Designing a minibinder against a manganese transport regulator

The surface the binder covers on this manganese transport regulator from Chloroflexota is mostly helical. Leucines, an isoleucine and a phenylalanine make a hydrophobic patch, with charged and polar side chains alongside. Nothing here has been measured, and the structures and effects on binding are all a model's predictions.

The target sequence: MHIKTSQATEDYLKAIYTITRKTDRASTNDIATRMGVSPASATGMVQKLASAQPPLLQYEKHRGAALTQKGEQIALEIIRHHRLLETFLHEKLGYTWDEVHEEADQLEHVISEELEERIARALGDPHYDPHGDPIPNREFHLPHQSSMSVAELQPGDQAVVVRINTDNPDLLRYLTSIGLSLQSRIRVINVSPYDDITSLIIDGKDGSRILGSRITDKIFVDLHPKQMLRS

The starting binder: GREEILRIVRNYIDEMKYLLEHDHSLSPEDRIKAKTYYTLFKMWYWFFENVEDSELQSYIRLYRGYEAKAEKFLRRIQQ

Modelled complex:
């Protein structure tokens, strides 16, 4: 059930959920960076949400914010709306993976529960969106999500791209231009430890591609079966 | 139900029509709103284009009258 909350509240809860997947608590600086607001604005909103009835997050100065159960439920509801919308726009309305994020951002706060349910059924209850991000199910359980990025690979490793962790349309268009998409097969040729630069072959095509850590940190993979035995 | 769907569809058509008639005076916020309404209507259109409901089909025909104008308008506001 969607509780009537402001768009700003929902955006903050979604951001905090995302940050706390990697850490126990989200610092106000990290929240501010993700939201594109000043640290003062982020602190003010965090304090407001912690003081809500019921509270949507727990906040301690110097320790950061964590979602309450209620805050997490709201965040996952909006994440589900967003990822279902992206998938529908991509699969049924012809949007490309670089176009869907901005559109879904505008729509996620305003779609009806009836439209969401029709979308989910029309898509066959998908588990992953066009970027490979997991879609919470109706019980708000998430399917498996790879935690291994290209930046962690070694020369000779082979892997399959399963997720791109970015909403930057320019980066997604760039990845398309070099032939990198979900399910691309990659082979790491070289890793420069001083520059954090990875050279790789995509789908066996001529010419290696050279990517820095800012990009390779966002590309998530499943190792080829032989490579899985090494870990 | 059916009555809620028809109300939603009519609302999107009315809002898009208003925005198209005033497109040169729209704020950036109103332009985003217009794109949002058009996208929502496209999503509902996908679901009901084959529905055998005469009233819903009349709304579909009304939408088709605006479709080309709305697409041209949206391309302008995205640039």
């Amino acid at each position: 059930m969607h509780i009537k909350t402001s768009q700003a509240t929902e955006d903050y809860l979604k951001a905090i959920y995302t940050i706390t997947r990697k850490t126990d608590r989200a610092s106000t600086n990290d929240i501010a960076t993700r939201m594109g607001v000043s640290p003062a604005s982020a602190t003010g909103m965090v304090q407001k949400l912690a003081s809500a009835q019921p509270p949507l997050l727990q906040y301690e100065k110097h320790r950061g914010a964590a979602l309450t159960q209620k805050g997490e439920q709201i965040a996952l509801e909006i994440i589900r709306h967003h990822r279902l919308l992206e998938t529908f726009l991509h699969e049924k309305l012809g949007y490309t993976w670089d176009e869907v994020h901005e559109e879904a951002d505008q729509l996620e706060h305003v779609i009806s529960e009836e439209l969401e349910e029709r979308i989910a059924r029309a898509l066959g209850d998908p588990h992953y969106d066009p970027h490979g991000d997991p879609i919470p199910n109706r019980e708000f359980h998430l399917p498996h999500q790879s935690s291994m990025s290209v930046a962690e690979l070694q020369p000779g490793d082979q892997a399959v791209v399963v997720r791109i962790n970015t909403d930057n349309p320019d980066l997604l268009r760039y990845l398309t231009s070099i032939g990198l998409s979900l399910q691309s097969r990659i082979r790491v040729i070289n890793v420069s430890p001083y520059d954090d630069i990875t050279s790789l072959i995509i789908d066996g095509k001529d010419g290696s591609r050279i990517l820095g850590s800012r990009i390779t940190d966002k590309i998530f993979v499943d190792l080829h079966p032989k490579q899985m035995l090494r870990s | 139900g059916r009555e809620e769907i028809l109300r939603i569809v009519r609302n999107y058509i009315d809002e898009m029509k208003y925005l198209l008639e005033h497109d040169h005076s729209l704020s950036p916020e109103d332009r985003i709103k217009a794109k949002t309404y058009y996208t929502l209507f496209k999503m509902w259109y996908w679901f009901f284009e084959n529905v055998e409901d005469s009233e819903l089909q009349s709304y579909i025909r009304l939408y088709r009258g605006y479709e080309a104008k709305a697409e041209k308008f949206l391309r302008r506001i995205q640039q």

At the start, the binder's second helix makes most of the contacts. Its M43, W44, W46 and F47 cover the area around target F88, L115 and I119, while its K35 and T39 engage target E103. Every change below is made in the binder, on the best design so far, which we call the baseline.

What happens if we change T to Y at position 39, W to Q at position 44 and W to M at position 46? Computed binding goes down, and the variant cannot be placed reliably on the target. The threonine's hydrogen bond to target E103 and the packing of both tryptophans are at stake together, so we cannot blame any one change.

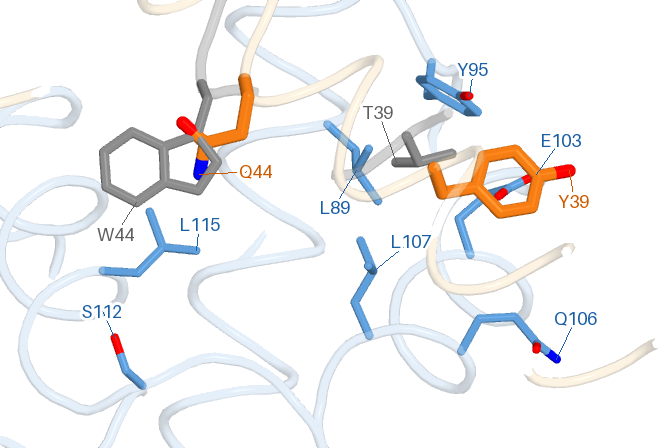
T to Y at position 39 and W to Q at position 44 near target E103, L107 and L115, with old side chains gray, new ones orange and target residues blue. Each close-up shows one of several predicted models, with close polar atoms joined by dashes; the text counts only contacts that most of the models share.

How about M to I at position 43, W to L at position 44, Y to L at position 59 and A to K at position 68? This variant is expected to enhance affinity, and it becomes the baseline. Where methionine reaches target L85, F88 and I119, isoleucine keeps only F88. At position 44, leucine keeps target L115 and gives up E114 and R118, while positions 59 and 68 have no lasting contact before or after. The more compact side chains may let the helix sit better.

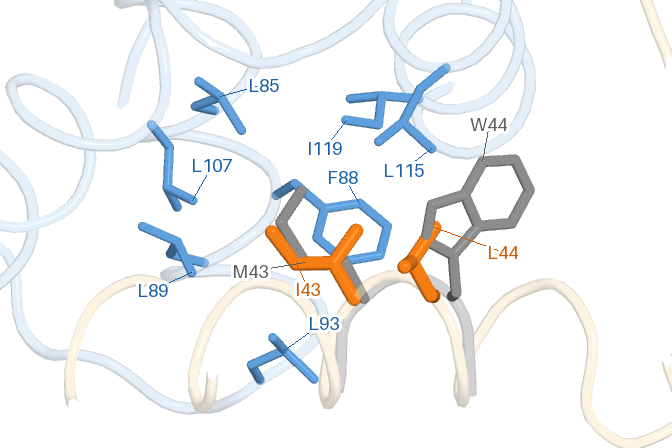
M to I at position 43 and W to L at position 44, beside target F88, L115 and I119.

What does I to M at position 43 do alone? It lowers computed binding. Methionine regains target L85 and I119, but binder T36 loses target L107 and binder K42 loses its hydrogen bond to target Y95. Isoleucine is therefore preferred in this setting, perhaps because the longer side chain shifts the rest of the helix.

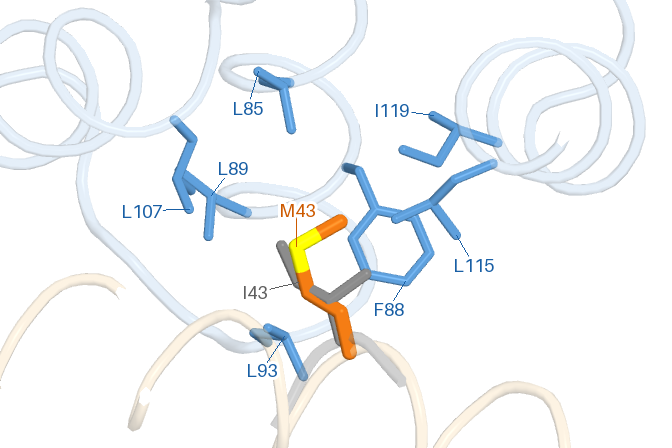
I to M at position 43, with target L85, F88 and I119.

Where do R to Y at position 2, I to Y at position 5, L to W at position 44 and W to M at position 46 take us? Predicted affinity falls. Binder Y5 adds a hydrogen bond to target E114, position 2 stays off the interface, and tryptophan at 44 meets only target L115, as leucine does. Methionine at 46 lets go of target K92 and A122, and the binder again loses its T36 contact with target L107 and its bond to target Y95. Removing the broad ring at 46 is one plausible cost.

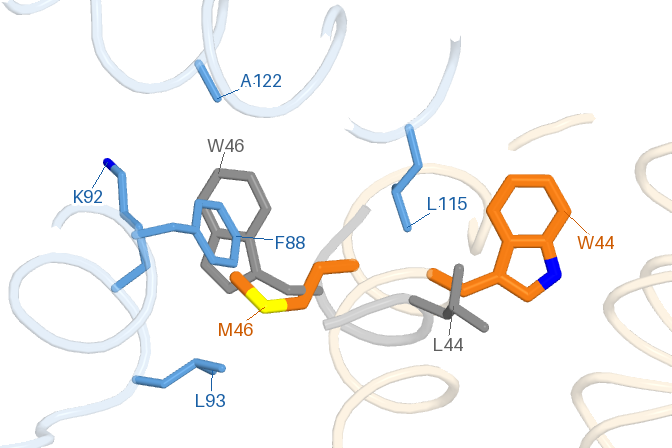
W to M at position 46 and L to W at position 44, near target F88, K92 and L115.

What would you expect from R to K at position 10, W to H at position 46 and F to K at position 47? Computed binding drops sharply, and no dependable complex emerges. In the baseline, binder F47 lies against target F88, L115, R118, I119 and A122, with binder W46 beside it. Burying a charge and a smaller polar ring in such oily surroundings is probably expensive.

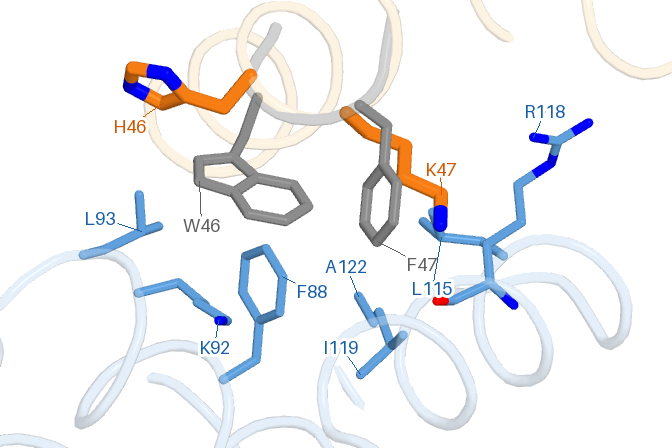
F to K at position 47 and W to H at position 46, overlaid on the baseline pose near target F88, I119 and A122.

And T to M at position 36? Computed binding stays about level, so we keep the baseline. Methionine holds the threonine's contacts with target Q106 and L107 and also reaches V110, but the extra contact brings no evident gain.

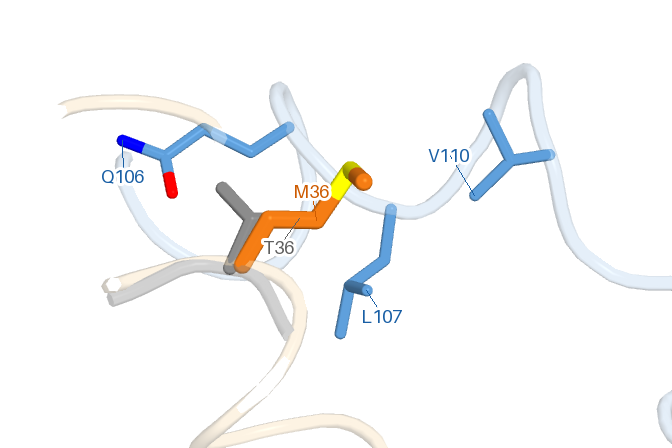
T to M at position 36, with target Q106, L107 and V110.

What follows from E to Q at position 4, I to R at position 8, I to M at position 32 and F to Y at position 47? The set is expected to reduce affinity greatly, and the binder's placement becomes uncertain. In the baseline, positions 4 and 8 only graze target S112, and position 32 rests on target Q106. Tyrosine's hydroxyl may fit poorly in the hydrophobic site around position 47, though the other changes could contribute.

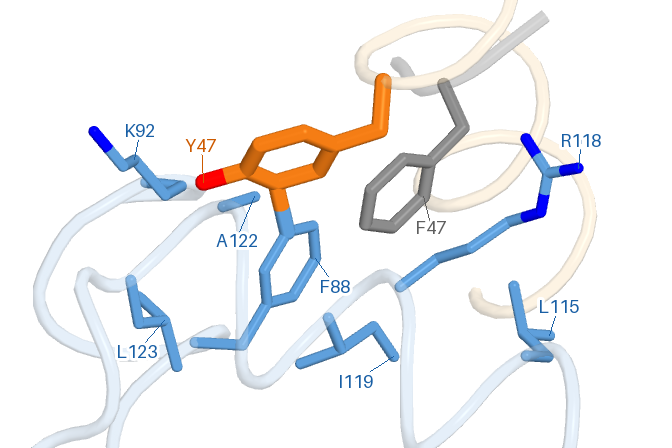
F to Y at position 47, among target F88, L115, I119 and A122.

How does the binder fare with T to A at position 36, K to L at position 42, I to M at position 43 and F to L at position 47? Its computed binding goes down. Alanine only brushes target Q106 and L107, and leucine at 47 keeps target F88 and I119 but loses L115, R118 and A122. Position 42 trades its bond to target Y95 for packing on L93. Methionine's longer reach and new hydrogen bonds from binder Y12 and T39 apparently do not compensate.

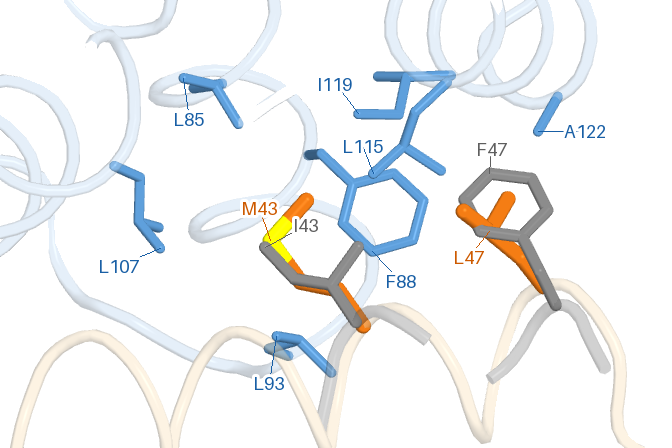
I to M at position 43 and F to L at position 47, with target L85, F88 and I119.

What about N to D at position 11, Y to F at position 12, K to R at position 35 and I to M at position 43? Expected affinity declines, even though binder R35 makes a salt bridge with target E103. Position 11 touches no target residue steadily, and position 12 loses a faint contact with target V110. Methionine again reaches target L85 and I119, and its earlier solo result makes it a reasonable suspect.

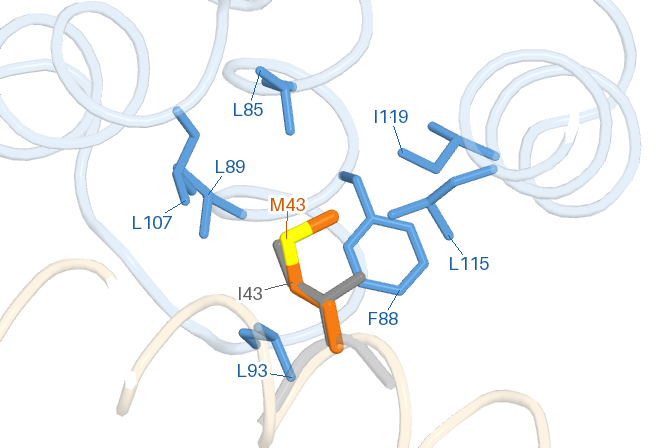
I to M at position 43, shown against target L85, F88 and I119.

What does A to L at position 34 do? Computed binding goes up, and we carry the change forward. Neither residue has a steady target contact. Elsewhere, binder Y12 gains a hydrogen bond to the backbone of target V110, while binder K42 loses its bond to target Y95. Leucine might improve the binder's own packing, but the contacts do not settle the reason.

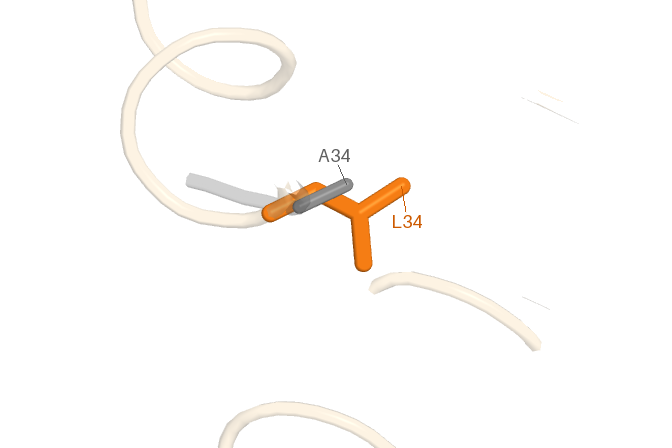
A to L at position 34, with no target residue close enough to draw.

And Q to E at position 57, in the third helix? This change is expected to reduce affinity. The position stays off the interface, yet binder G1, T36 and F48 lose contacts with target E114, Q106 and R118 respectively, while binder I5 and K42 gain others. Any effect of the added charge seems indirect.

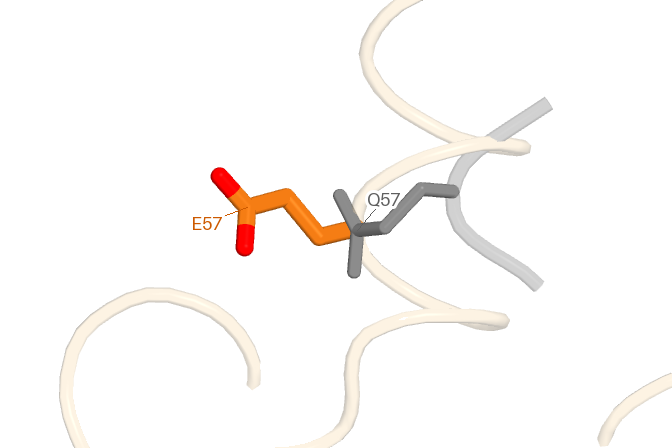
Q to E at position 57, with no target residue in drawing range.

How does R to K at position 2 turn out? Computed binding decreases. Both side chains are positive, neither holds on to the target, and binder I43 even gains target L89, so the contacts leave this result unexplained.

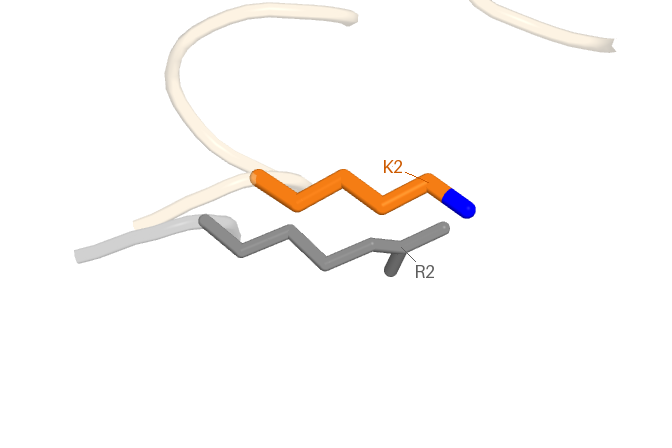
R to K at position 2, with no target residue near enough to show.

What comes of R to K at position 7, Y to K at position 37 and S to D at position 54? Computed binding rises greatly, and all three changes enter the baseline. None of the new residues steadily touches the target, and the old tyrosine only skims target V110. Elsewhere, binder E55 forms a salt bridge with target R118, binder K42 regains target Y95 and binder I43 picks up target L89, while contacts from binder G1, Y12 and F48 disappear. Together the changes may favor a different seating of the helices.

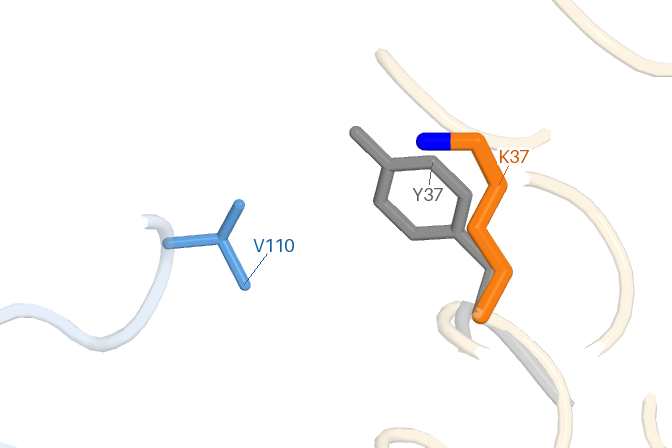
Y to K at position 37, near target V110.

What if we now change I to R at position 32, T to I at position 39, K to L at position 42 and G to P at position 65? Predicted affinity is essentially unchanged, and the baseline stands. Arginine still rests on target Q106, and position 65 remains away from the interface. Hydrogen bonds to target E103 and Y95 vanish, as does the contact with target L89, but isoleucine at 39 packs against target E103 and L107, which may offset the losses.

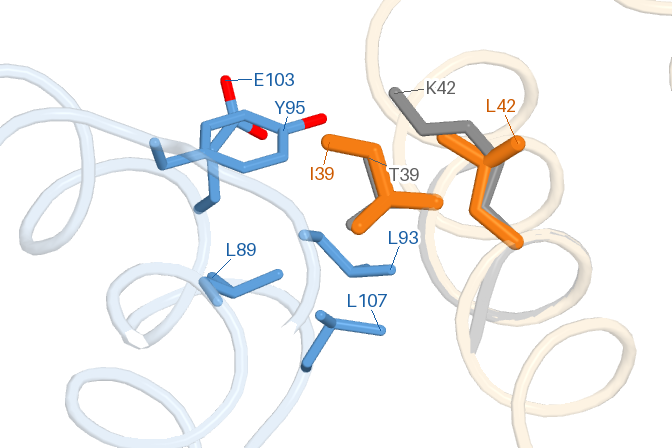
T to I at position 39 and K to L at position 42, with target Y95, E103 and L107.

What is the effect of L to Q at position 59? Computed binding holds about steady, and leucine stays. Glutamine replaces packing against target R118 with a hydrogen bond to it. Binder E55 loses its salt bridge while binder L44 and L62 gain packing, seemingly an even trade.

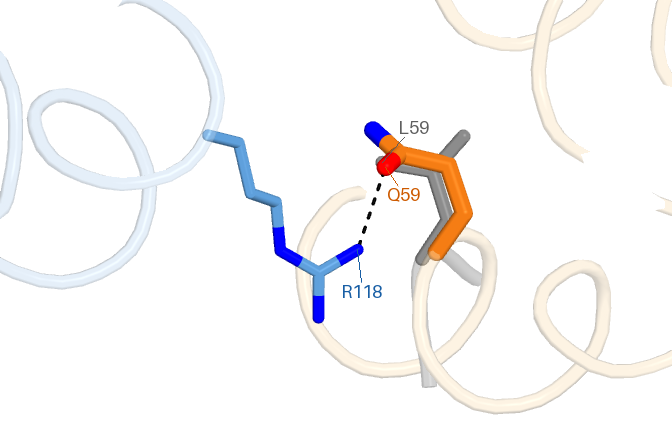
L to Q at position 59, beside target R118.

Where do F to Y at position 47, E to Q at position 55 and Y to S at position 66 lead? Expected affinity falls steeply, with no trustworthy arrangement of the complex. Glutamine removes the charge that pairs with target R118, and serine is probably too short to replace binder Y66, which hydrogen bonds to target S112 and lies against L115. The hydroxyl at 47 is again suspect, and again it is not tested alone.

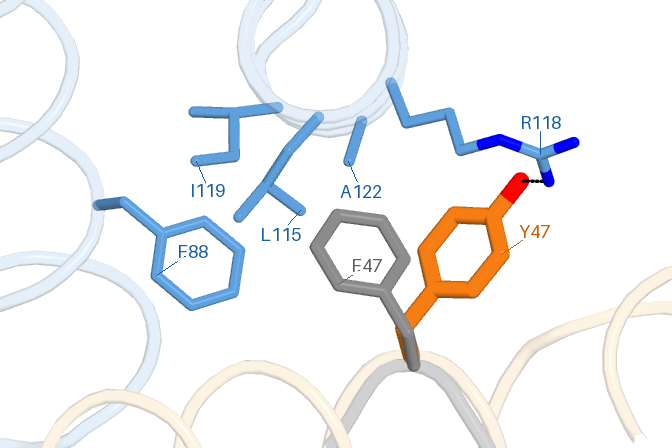
F to Y at position 47, with target F88, L115 and R118.

What do K to D at position 42, L to F at position 44 and L to V at position 59 do? They leave computed binding much the same and are not kept. Aspartate exchanges target Y95 for L93, and valine still meets target R118. Phenylalanine at 44 makes firmer contact with target L115, but binder F47 loses that same residue, so the effects may cancel.

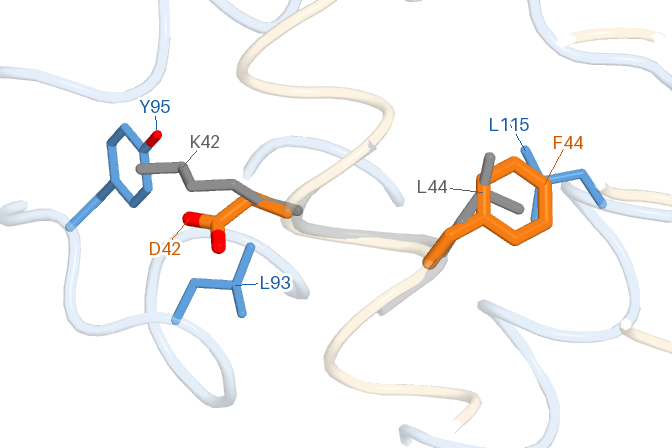
K to D at position 42 and L to F at position 44, near target L93, Y95 and L115.

The best design overall carries K7, L34, K37, I43, L44, D54, L59 and K68, and its computed binding is far above that of the start.

Its sequence: GREEILKIVRNYIDEMKYLLEHDHSLSPEDRIKLKTKYTLFKILYWFFENVEDDELQSLIRLYRGYEKKAEKFLRRIQQ

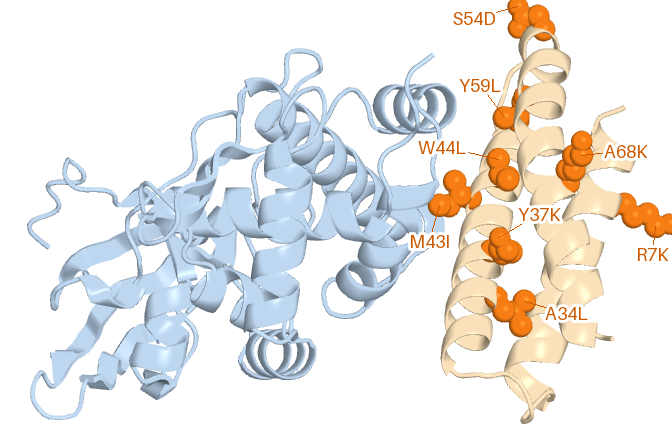
The whole final complex, with the target pale blue, the binder pale orange and side chains that differ from the start as orange spheres.

So what does this target want? The predictions favor a hydrophobic core on the binder's second helix: a compact isoleucine at 43 against target F88 and L89, a broad tryptophan at 46 across target F88, K92, L93 and A122, and a phenylalanine at 47 reaching target L115 and I119. Binder positions 32, 35, 36, 39 and 40 cover target E103, Q106 and L107 with mixed polar and oily side chains. In the third helix, binder E55, S58 and L59 surround target R118, while binder L62 and Y66 cover target L115. Positions 36 and 59 accept either polar or hydrophobic residues, and the hydrogen bonds at 39 and 42 appear replaceable.

The predictions argue against methionine at 43 and against replacing binder W46 or F47, although those two are only ever changed in company. They also warn against judging by added contacts alone, since residues that never steadily touch the target can move computed binding in either direction.